The target is ATP synthase subunit delta from a Flavobacteriales bacterium, or possibly one domain of it. Its binding site is a largely hydrophobic surface of helices, strands and loops in the C-terminal half of the sequence.

Target sequence: MARSKVSIRYAKSLLDLAREKDALSSAQEDMATISDTIDQSRDLQLMLKSPIITSDKKLSILKEVFKDKIGPFSTLFVEIITKKGREKLLGEIAQAAVLMAKEEKNIFGAQVTTAVPLDDATRQKVLAIIKEIKSGTIELEEVVDPTIIGGFQLRVGDSMIDSSVVGKVRELSREFSENPYIP

Starting minibinder: SPPLSEEEFEERLKITRAEMMLYYVLFPGIKPEEIYKGMVARAEEELSPGDAEKEKAELRAWLEEMKAEAAAQ

Backbone model:
């Protein structure tokens, strides 16, 4: 996922001000709402990128779209971004703000994909191993994909482990165990 | 493959250690030596010769740790 330096600066400014106003959690929720709404609407994406639609019209549309869905603090932020001509970045800014707020709370996502479901004991060992990669509170999603026999996938934040290497070695090890000339 | 920066290499090592531990946890009955052999082959395929030698040294150290843990059970 690519985030521009401009989007990161706006997201940081939003979160700094939200922290000052003791509104970090509500701002995070509002930014998630904005990000999801934009991601799900092609028409909204096109409107935001349009060079023909005036900033005033874009702002009017955004206020109507998010009416009763976000608070006054977030509404003011949308207004500021739109008047500065940065509304085409609104989705990126909102997503960056959500991720940065989660990092501040030391919460991160992880996804483990295996051929069969994890039992409770194995899940706890997996969580312990993930904590060695990245400290914090883990939001673990478990995916079962029977086609990954002999392998697994682990995503921790932006990092991905896609491992099928040991499955291949295990096939060779079974063959070697049946052949006395291979130590 | 071009050599990794020191930061990229250290991050790769951290992930690779976790991967070895995950194999041991996720595949009951797997021997630490099987995991080690697979990781050595991958290091030789993916890394510059210098980085591969550095990673293989770490893999050997982790192999000995896993063998000691398995023997204690």
């Amino acid at each position: 996922m690519a985030r521009s330096k401009v989007s990161i600066r706006y997201a940081k400014s939003l979160l700094d001000l939200a922290r000052e106003k003791d509104a970090l959690s509500s701002a995070q929720e509002d930014m998630a709402t904005i990000s999801d709404t934009i991601d799900q609407s092609r028409d909204l994406q096109l409107m935001l990128k349009s060079p023909i639609i005036t900033s005033d019209k874009k702002l009017s549309i955004l206020k109507e779209v998010f009416k009763d869905k976000i608070g006054p603090f977030s509404t003011l932020f949308v207004e500021i971004i739109t008047k500065k001509g940065r509304e085409k970045l609104l989705g990126e800014i909102a997503q960056a703000a959500v991720l940065m707020a989660k990092e501040e709370k030391n919460i991160f996502g992880a996804q483990v994909t295996t051929a069969v479901p994890l039992d409770d004991a194995t899940r706890q060992k997996v969580l312990a191993i993930i904590k060695e990669i990245k400290s914090g509170t883990i939001e673990l999603e478990e995916v079962v994909d029977p086609t990954i026999i002999g392998g697994f996938q682990l995503r921790v934040g932006d990092s991905m482990i896609d491992s099928s290497v040991v499955g291949k070695v295990r096939e060779l090890s079974r063959e070697f165990s049946e052949n006395p000339y291979i130590p | 493959s071009p050599p990794l920066s020191e930061e990229e290499f250290e991050e790769r090592l951290k992930i690779t250690r976790a991967e070895m531990m995950l194999y041991y946890v996720l595949f009951p009955g797997i021997k630490p030596e099987e995991i080690y052999k697979g990781m050595v082959a991958r290091a030789e395929e993916e890394l510059s010769p210098g980085d591969a030698e550095k990673e293989k040294a770490e893999l050997r150290a982790w192999l000995e740790e896993m063998k000691a843990e398995a023997a204690a059970q």

All structures and binding outcomes here come from computation, not measurement. The binder has 73 residues, so every residue numbered above 100 is the target's. Each variant is built on, and compared with, the best design so far.

## Variant 1

In binder helix 1, Glu19 and Tyr23 hydrogen-bond to target Ser163, and Tyr23 also bonds to the nearby backbone. Is p.Glu19Ser/p.Tyr23Asn worse at binding than the starting design?

Prediction: No, it is better, and both swaps are kept. Ser19 grazes Ile161, while Asn23 rests against Phe152 and Val166. The hydrogen bonds disappear, but smaller side chains may let the helix settle, as binder Leu22 now reaches Ile161.

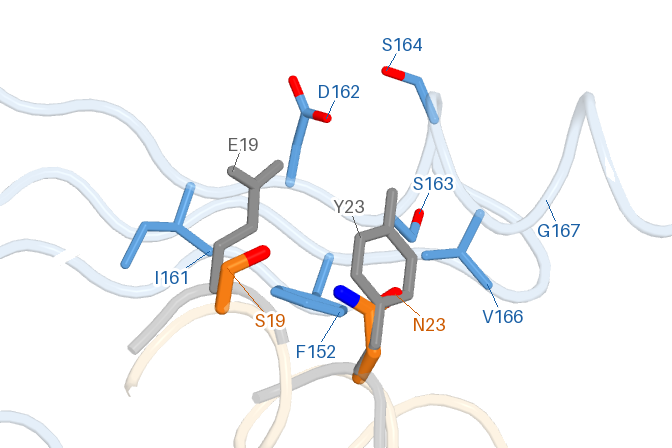
The p.Glu19Ser/p.Tyr23Asn swaps near Phe152, Ile161 and Ser163, with old side chains gray, new ones orange and target residues blue. The close-ups each come from a single predicted structure, whose polar contacts are dashed; a bond that most other predictions lack is treated as absent in the text.

## Variant 2

Leu26 in helix 1 contacts Val126 and Phe152, and Arg42 in helix 2 contacts Val165. Does p.Leu26Met/p.Arg42His make this binder stickier?

Prediction: No, about equally sticky, so neither swap is kept. Met26 trades Val126 for Leu118 and His42 retains Val165, apparently an even exchange.

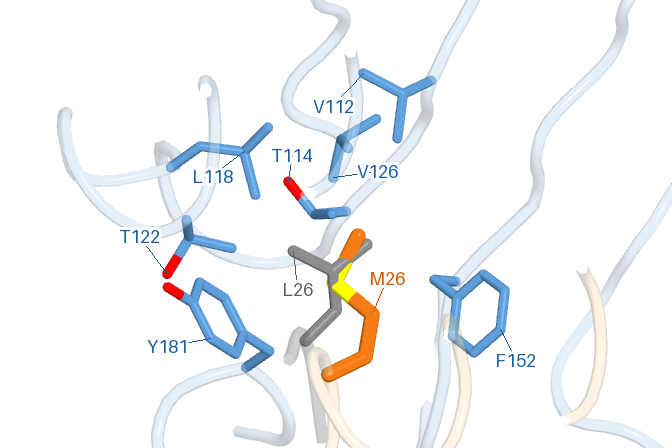
The p.Leu26Met swap near Leu118, Val126 and Phe152.

## Variant 3

Val25 lies against Lys125, Leu26 meets Val126 and Phe152, and helix 2's Ile35 grazes Val166. Briefly: p.Val25Ile/p.Leu26Ile/p.Ile35Val and binding?

Prediction: Impairs it, and the swaps are dropped. Ile25 adds Ile129, but Ile26 loses Val126, Val35 makes no lasting contact, and binder Glu34 loses its salt bridge to Arg170. The losses probably outweigh the gain.

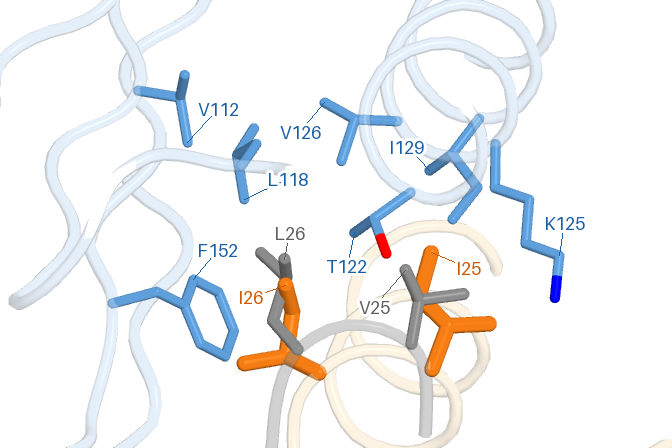
The p.Val25Ile/p.Leu26Ile swaps near Lys125, Val126 and Ile129.

## Variant 4

Phe27, in the binder's loop, skims Gly150 and Arg170, while Met39 in helix 2 has no stable partner. Does p.Phe27Leu/p.Met39Phe compromise binding?

Prediction: No, it is a large improvement, and both swaps carry forward. Leu27 nestles against Gly151, Phe152, Ser163 and Val166, Phe39 reaches Val165, and the backbone of Pro28 hydrogen-bonds to Arg170. Better hydrophobic packing is the likely cause, though neither swap is tested alone.

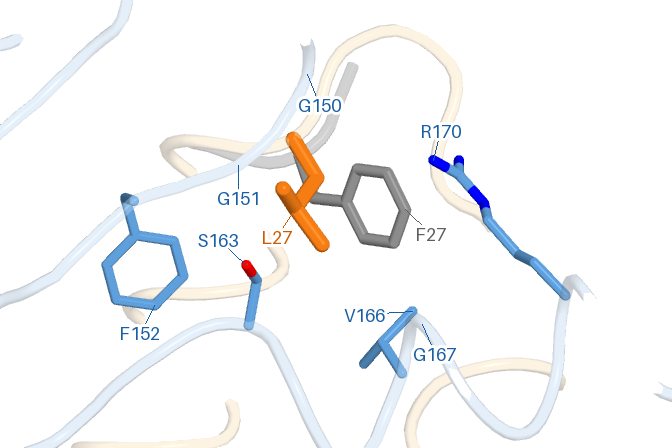
The p.Phe27Leu swap near Gly151, Phe152 and Val166.

## Variant 5

Ile15 in helix 1 touches Ile161, Leu27 covers the patch around Phe152, and Glu34 in helix 2 pairs with Arg170. Is p.Ile15Tyr/p.Leu27Ile/p.Glu34Tyr worse at binding than the best design so far?

Prediction: No, it is better, and all three are kept. Tyr15 meets Ile133, Ile27 retains Phe152 and Val166, and Tyr34 lies on Pro180. Binder Arg17 gains a salt bridge to Glu132. The wider footprint may help, but the credit belongs to the set.

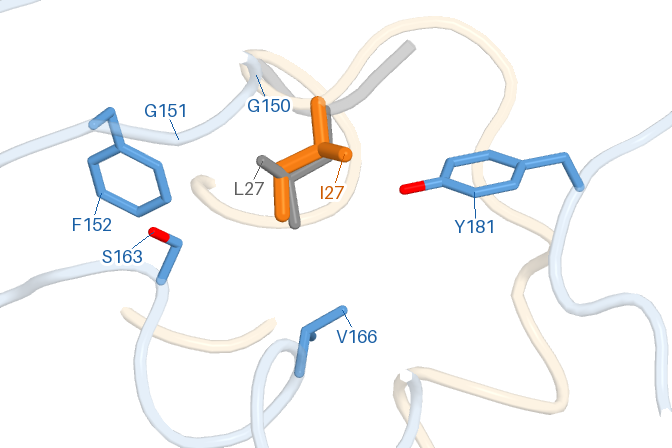
The p.Leu27Ile swap near Phe152 and Val166.

## Variant 6

Tyr15 rests on Ile133, Asn23 on Phe152 and Val166, and the loop's Lys31 brushes Asn179. Does p.Tyr15Ile/p.Asn23Glu/p.Lys31Phe make this binder stickier?

Prediction: No, far less sticky, and it is discarded. Ile15 only grazes Ile161, and Phe31 finds no steady partner. Glu23 hydrogen-bonds to Ser163, but the binder shifts and Leu22 loses Leu154 and Ile161. A charge beside hydrophobic Phe152 may be costly.

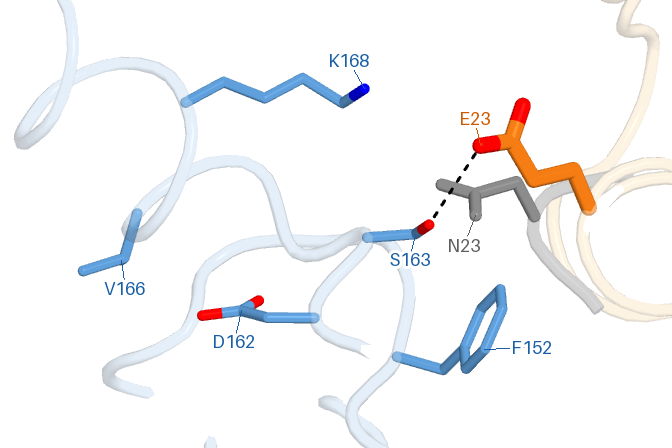
The p.Asn23Glu swap near Phe152 and Ser163.

## Variant 7

Leu22 in helix 1 sits among Val126, Ile129, Phe152, Leu154 and Ile161, while Gly38 in helix 2 skims Val165 and Val169. Briefly: p.Leu22Tyr/p.Gly38Ser and binding?

Prediction: Impairs it severely, so neither swap stays. The binder cannot be placed reliably, leaving no contacts to interpret. Plausibly, tyrosine is too large and polar for leucine's pocket, although Ser38 may contribute.

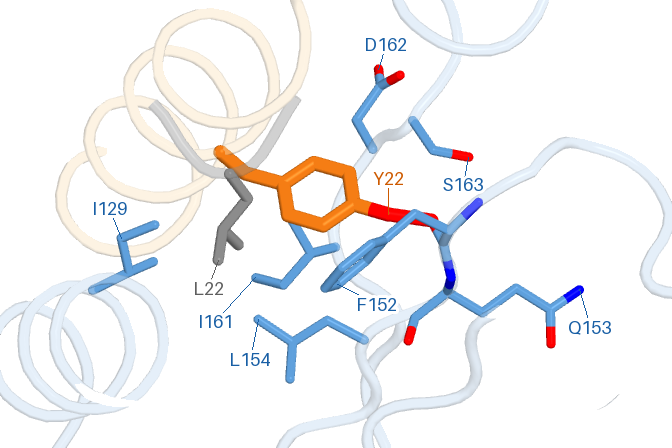
The p.Leu22Tyr swap near Ile129, Phe152, Leu154 and Ile161.

## Variant 8

Met21 in helix 1 touches Ile129, and the loop's Pro28 has no consistent target contact. Does p.Met21Leu/p.Pro28Ile compromise binding?

Prediction: Yes, greatly, and the pair is dropped. Leu21 still touches Ile129 and Ile28 stays free, so their own contacts do not explain it. Leu22 loses Ile161 and Asn23 loses Val166, perhaps because proline helped shape the loop.

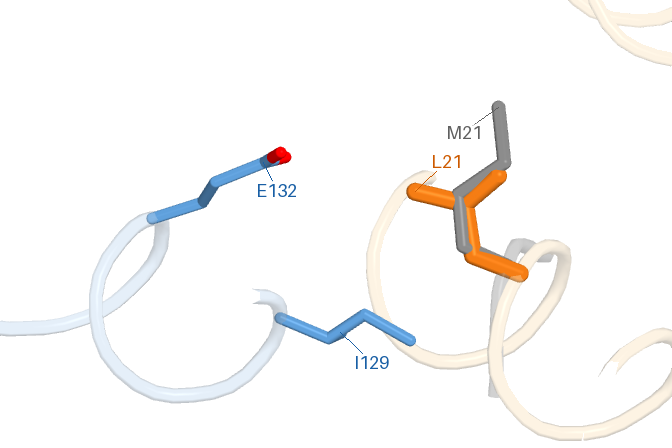
The p.Met21Leu swap near Ile129 and Glu132.

## Variant 9

Glu10 in helix 1 lacks a steady partner, Tyr34 lies on Pro180, and Gly38 skims Val165 and Val169. Is p.Glu10Ala/p.Tyr34Glu/p.Gly38Ala worse at binding?

Prediction: No, it is about equivalent, and the best design so far stands. Ala10 remains free, Glu34 forms a salt bridge with Arg170, and Ala38 meets Val165, Val166 and Val169. These gains may offset losing Pro180.

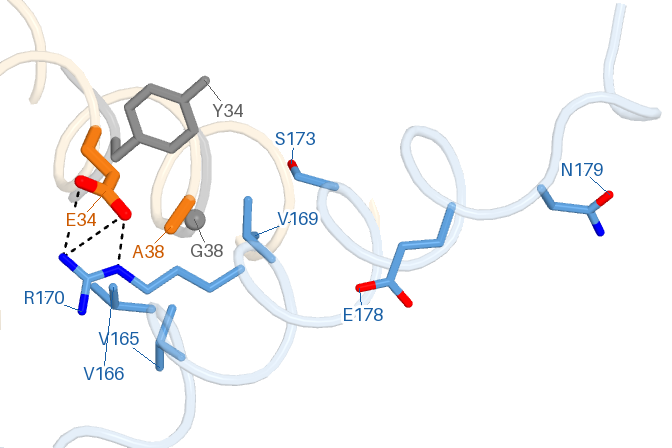
The p.Tyr34Glu/p.Gly38Ala swaps near Val165, Val169 and Arg170.

## Variant 10

In helix 2, Lys37 forms a salt bridge with Glu178 and Arg42 brushes Val165. Does p.Lys37Phe/p.Arg42Lys make this binder stickier?

Prediction: No, much less sticky, and it is set aside. Phe37 merely grazes Leu172. Lys42 pairs with Asp162, but the binder moves and Arg17 parts from Glu132. The new salt bridge apparently cannot replace those lost.

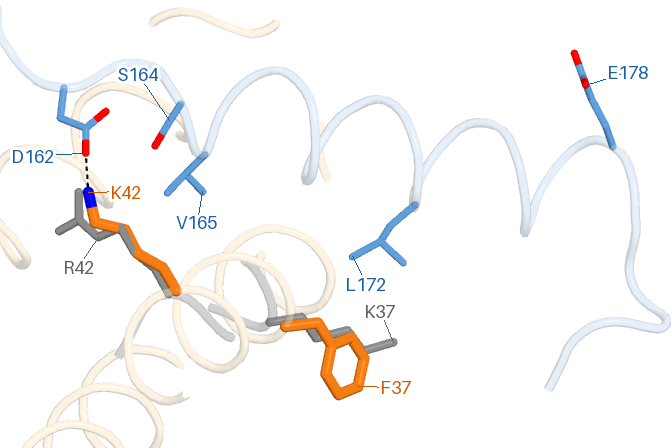
The p.Lys37Phe/p.Arg42Lys swaps near Asp162, Leu172 and Glu178.

## Variant 11

Tyr34 contacts Pro180, while Ala41, further along helix 2, makes no lasting contact. Briefly: p.Tyr34Glu/p.Ala41Leu and binding?

Prediction: Essentially no effect, so neither swap is adopted. Glu34 again pairs with Arg170, and Leu41 just reaches Val169 and Leu172. Position 34 seems to accept either ring packing or a salt bridge.

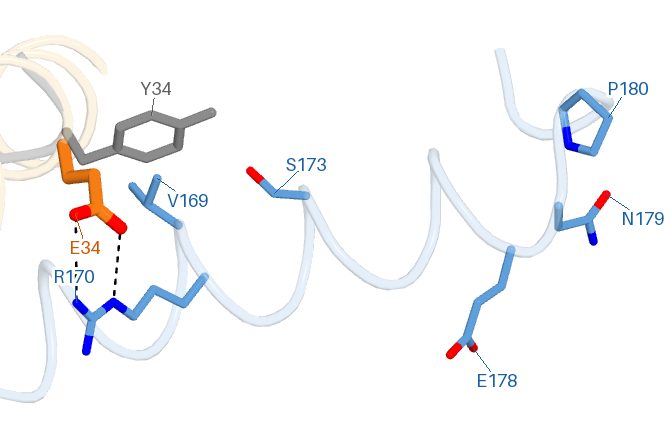
The p.Tyr34Glu swap near Arg170 and Pro180.

## Variant 12

Asn23 and Ile27 both contact Phe152 and Val166, and Tyr34 contacts Pro180. Does p.Asn23Leu/p.Ile27Tyr/p.Tyr34His compromise binding?

Prediction: Yes, severely, and nothing carries forward. Leu23 adds Val169 and His34 hydrogen-bonds to Ser173, but the binder shifts and Tyr27 leaves the hydrophobic patch for Arg170. Like Phe27 earlier, an aromatic ring may fit poorly here.

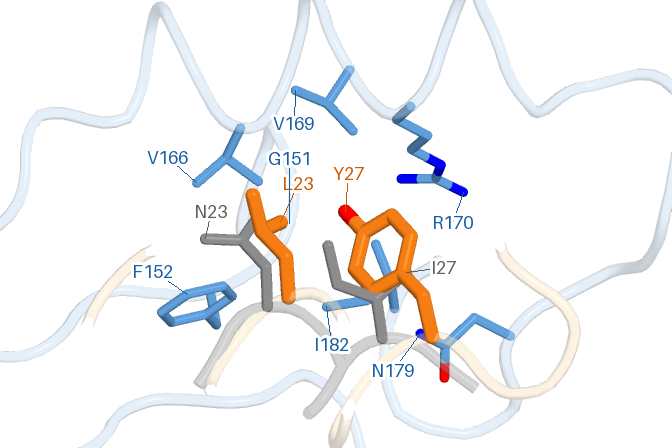
The p.Asn23Leu/p.Ile27Tyr swaps near Phe152, Val166 and Arg170.

## Variant 13

Asn23 meets Phe152 and Val166, Tyr34 meets Pro180, and Gly38 skims Val165 and Val169. Is p.Asn23Met/p.Tyr34Glu/p.Gly38Ala worse at binding?

Prediction: Yes, it is worse, and it is dropped. Met23 adds Ser163, while Ile27 loses Val166 and Arg17 loses Glu132. Glu34 and Ala38 repeat their contacts from the neutral variant 9, so suspicion falls on methionine, which may crowd Ile27.

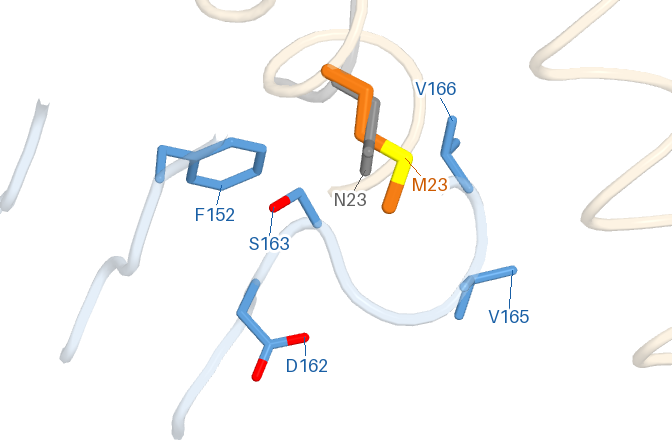
The p.Asn23Met swap near Phe152, Ser163 and Val166.

## Variant 14

In helix 1, Lys14 leans on Ile133 and Ser19 brushes Ile161 and Asp162. Does p.Lys14Pro/p.Ser19Asp make this binder stickier?

Prediction: No, far less sticky, and both swaps are discarded. Pro14 hardly reaches Ile133. Asp19 hydrogen-bonds to Ser163, yet the binder moves and Ile27 loses Phe152. Proline may distort the helix, and Asp162 may repel the new aspartate.

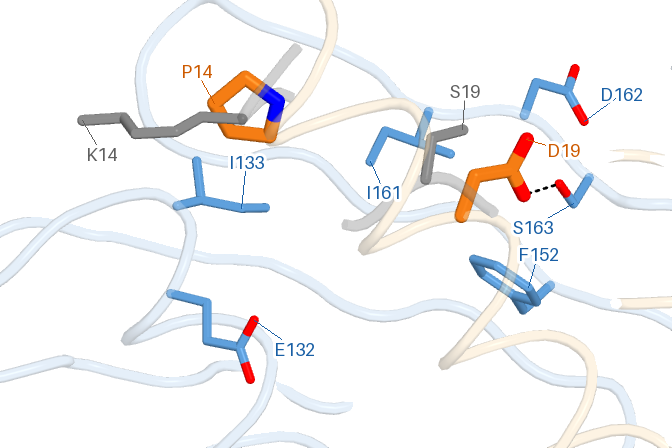
The p.Lys14Pro/p.Ser19Asp swaps near Ile133, Asp162 and Ser163.

## Variant 15

Tyr15 rests on Ile133, Tyr34 on Pro180, and Gly38 lightly touches Val165 and Val169. Briefly: p.Tyr15Lys/p.Tyr34Glu/p.Gly38Ala and binding?

Prediction: Impairs it greatly, and the set is not kept. Glu34 pairs with Arg170 and Ala38 meets Val166 and Val169, but Lys15 only grazes Ser159 and the binder shifts. Since variant 9 tolerates the other two swaps, losing tyrosine's packing on Ile133 is the likeliest cause.

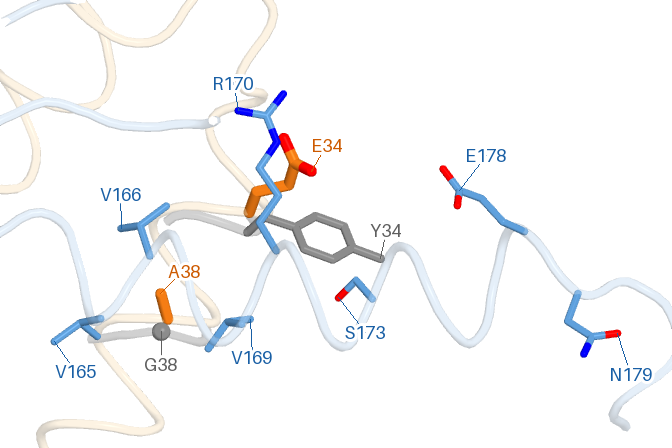
The p.Tyr34Glu/p.Gly38Ala swaps near Val166, Val169 and Arg170.

## What this target wants

The best design overall is variant 5, with a confidently modelled interface and far better predicted binding than the start. It carries p.Ile15Tyr/p.Glu19Ser/p.Tyr23Asn/p.Phe27Ile/p.Glu34Tyr/p.Met39Phe.

Final sequence: SPPLSEEEFEERLKYTRASMMLNYVLIPGIKPEYIYKGFVARAEEELSPGDAEKEKAELRAWLEEMKAEAAAQ

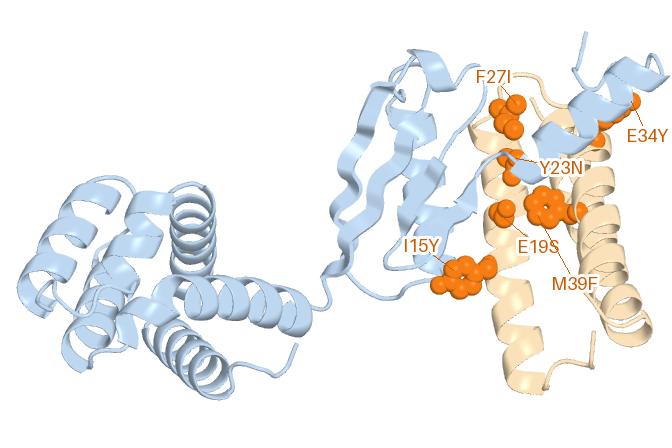
The final complex, with the target pale blue, the binder pale orange and side chains that differ from the start as orange spheres.

Because the swaps come in groups, preferences at single positions are inferences. The predictions favor an aliphatic core of binder Leu22, Leu26 and Ile27 or Leu27 around target Phe152, with compact, uncharged residues at 19 and 23. On the flanks, they favor aromatic Tyr15 on Ile133 and Phe39 on Val165, plus salt bridges from Arg17 to Glu132 and Lys37 to Glu178. Position 34 accepts tyrosine or glutamate, and 26 appears to tolerate methionine.

The predictions disfavor designs with aromatic rings at 22 or 27, charges at 15, 19 or 23, proline at 14, or replacements for Pro28 or Lys37. They give no support to trading hydrophobic fit for extra hydrogen bonds to target Ser163.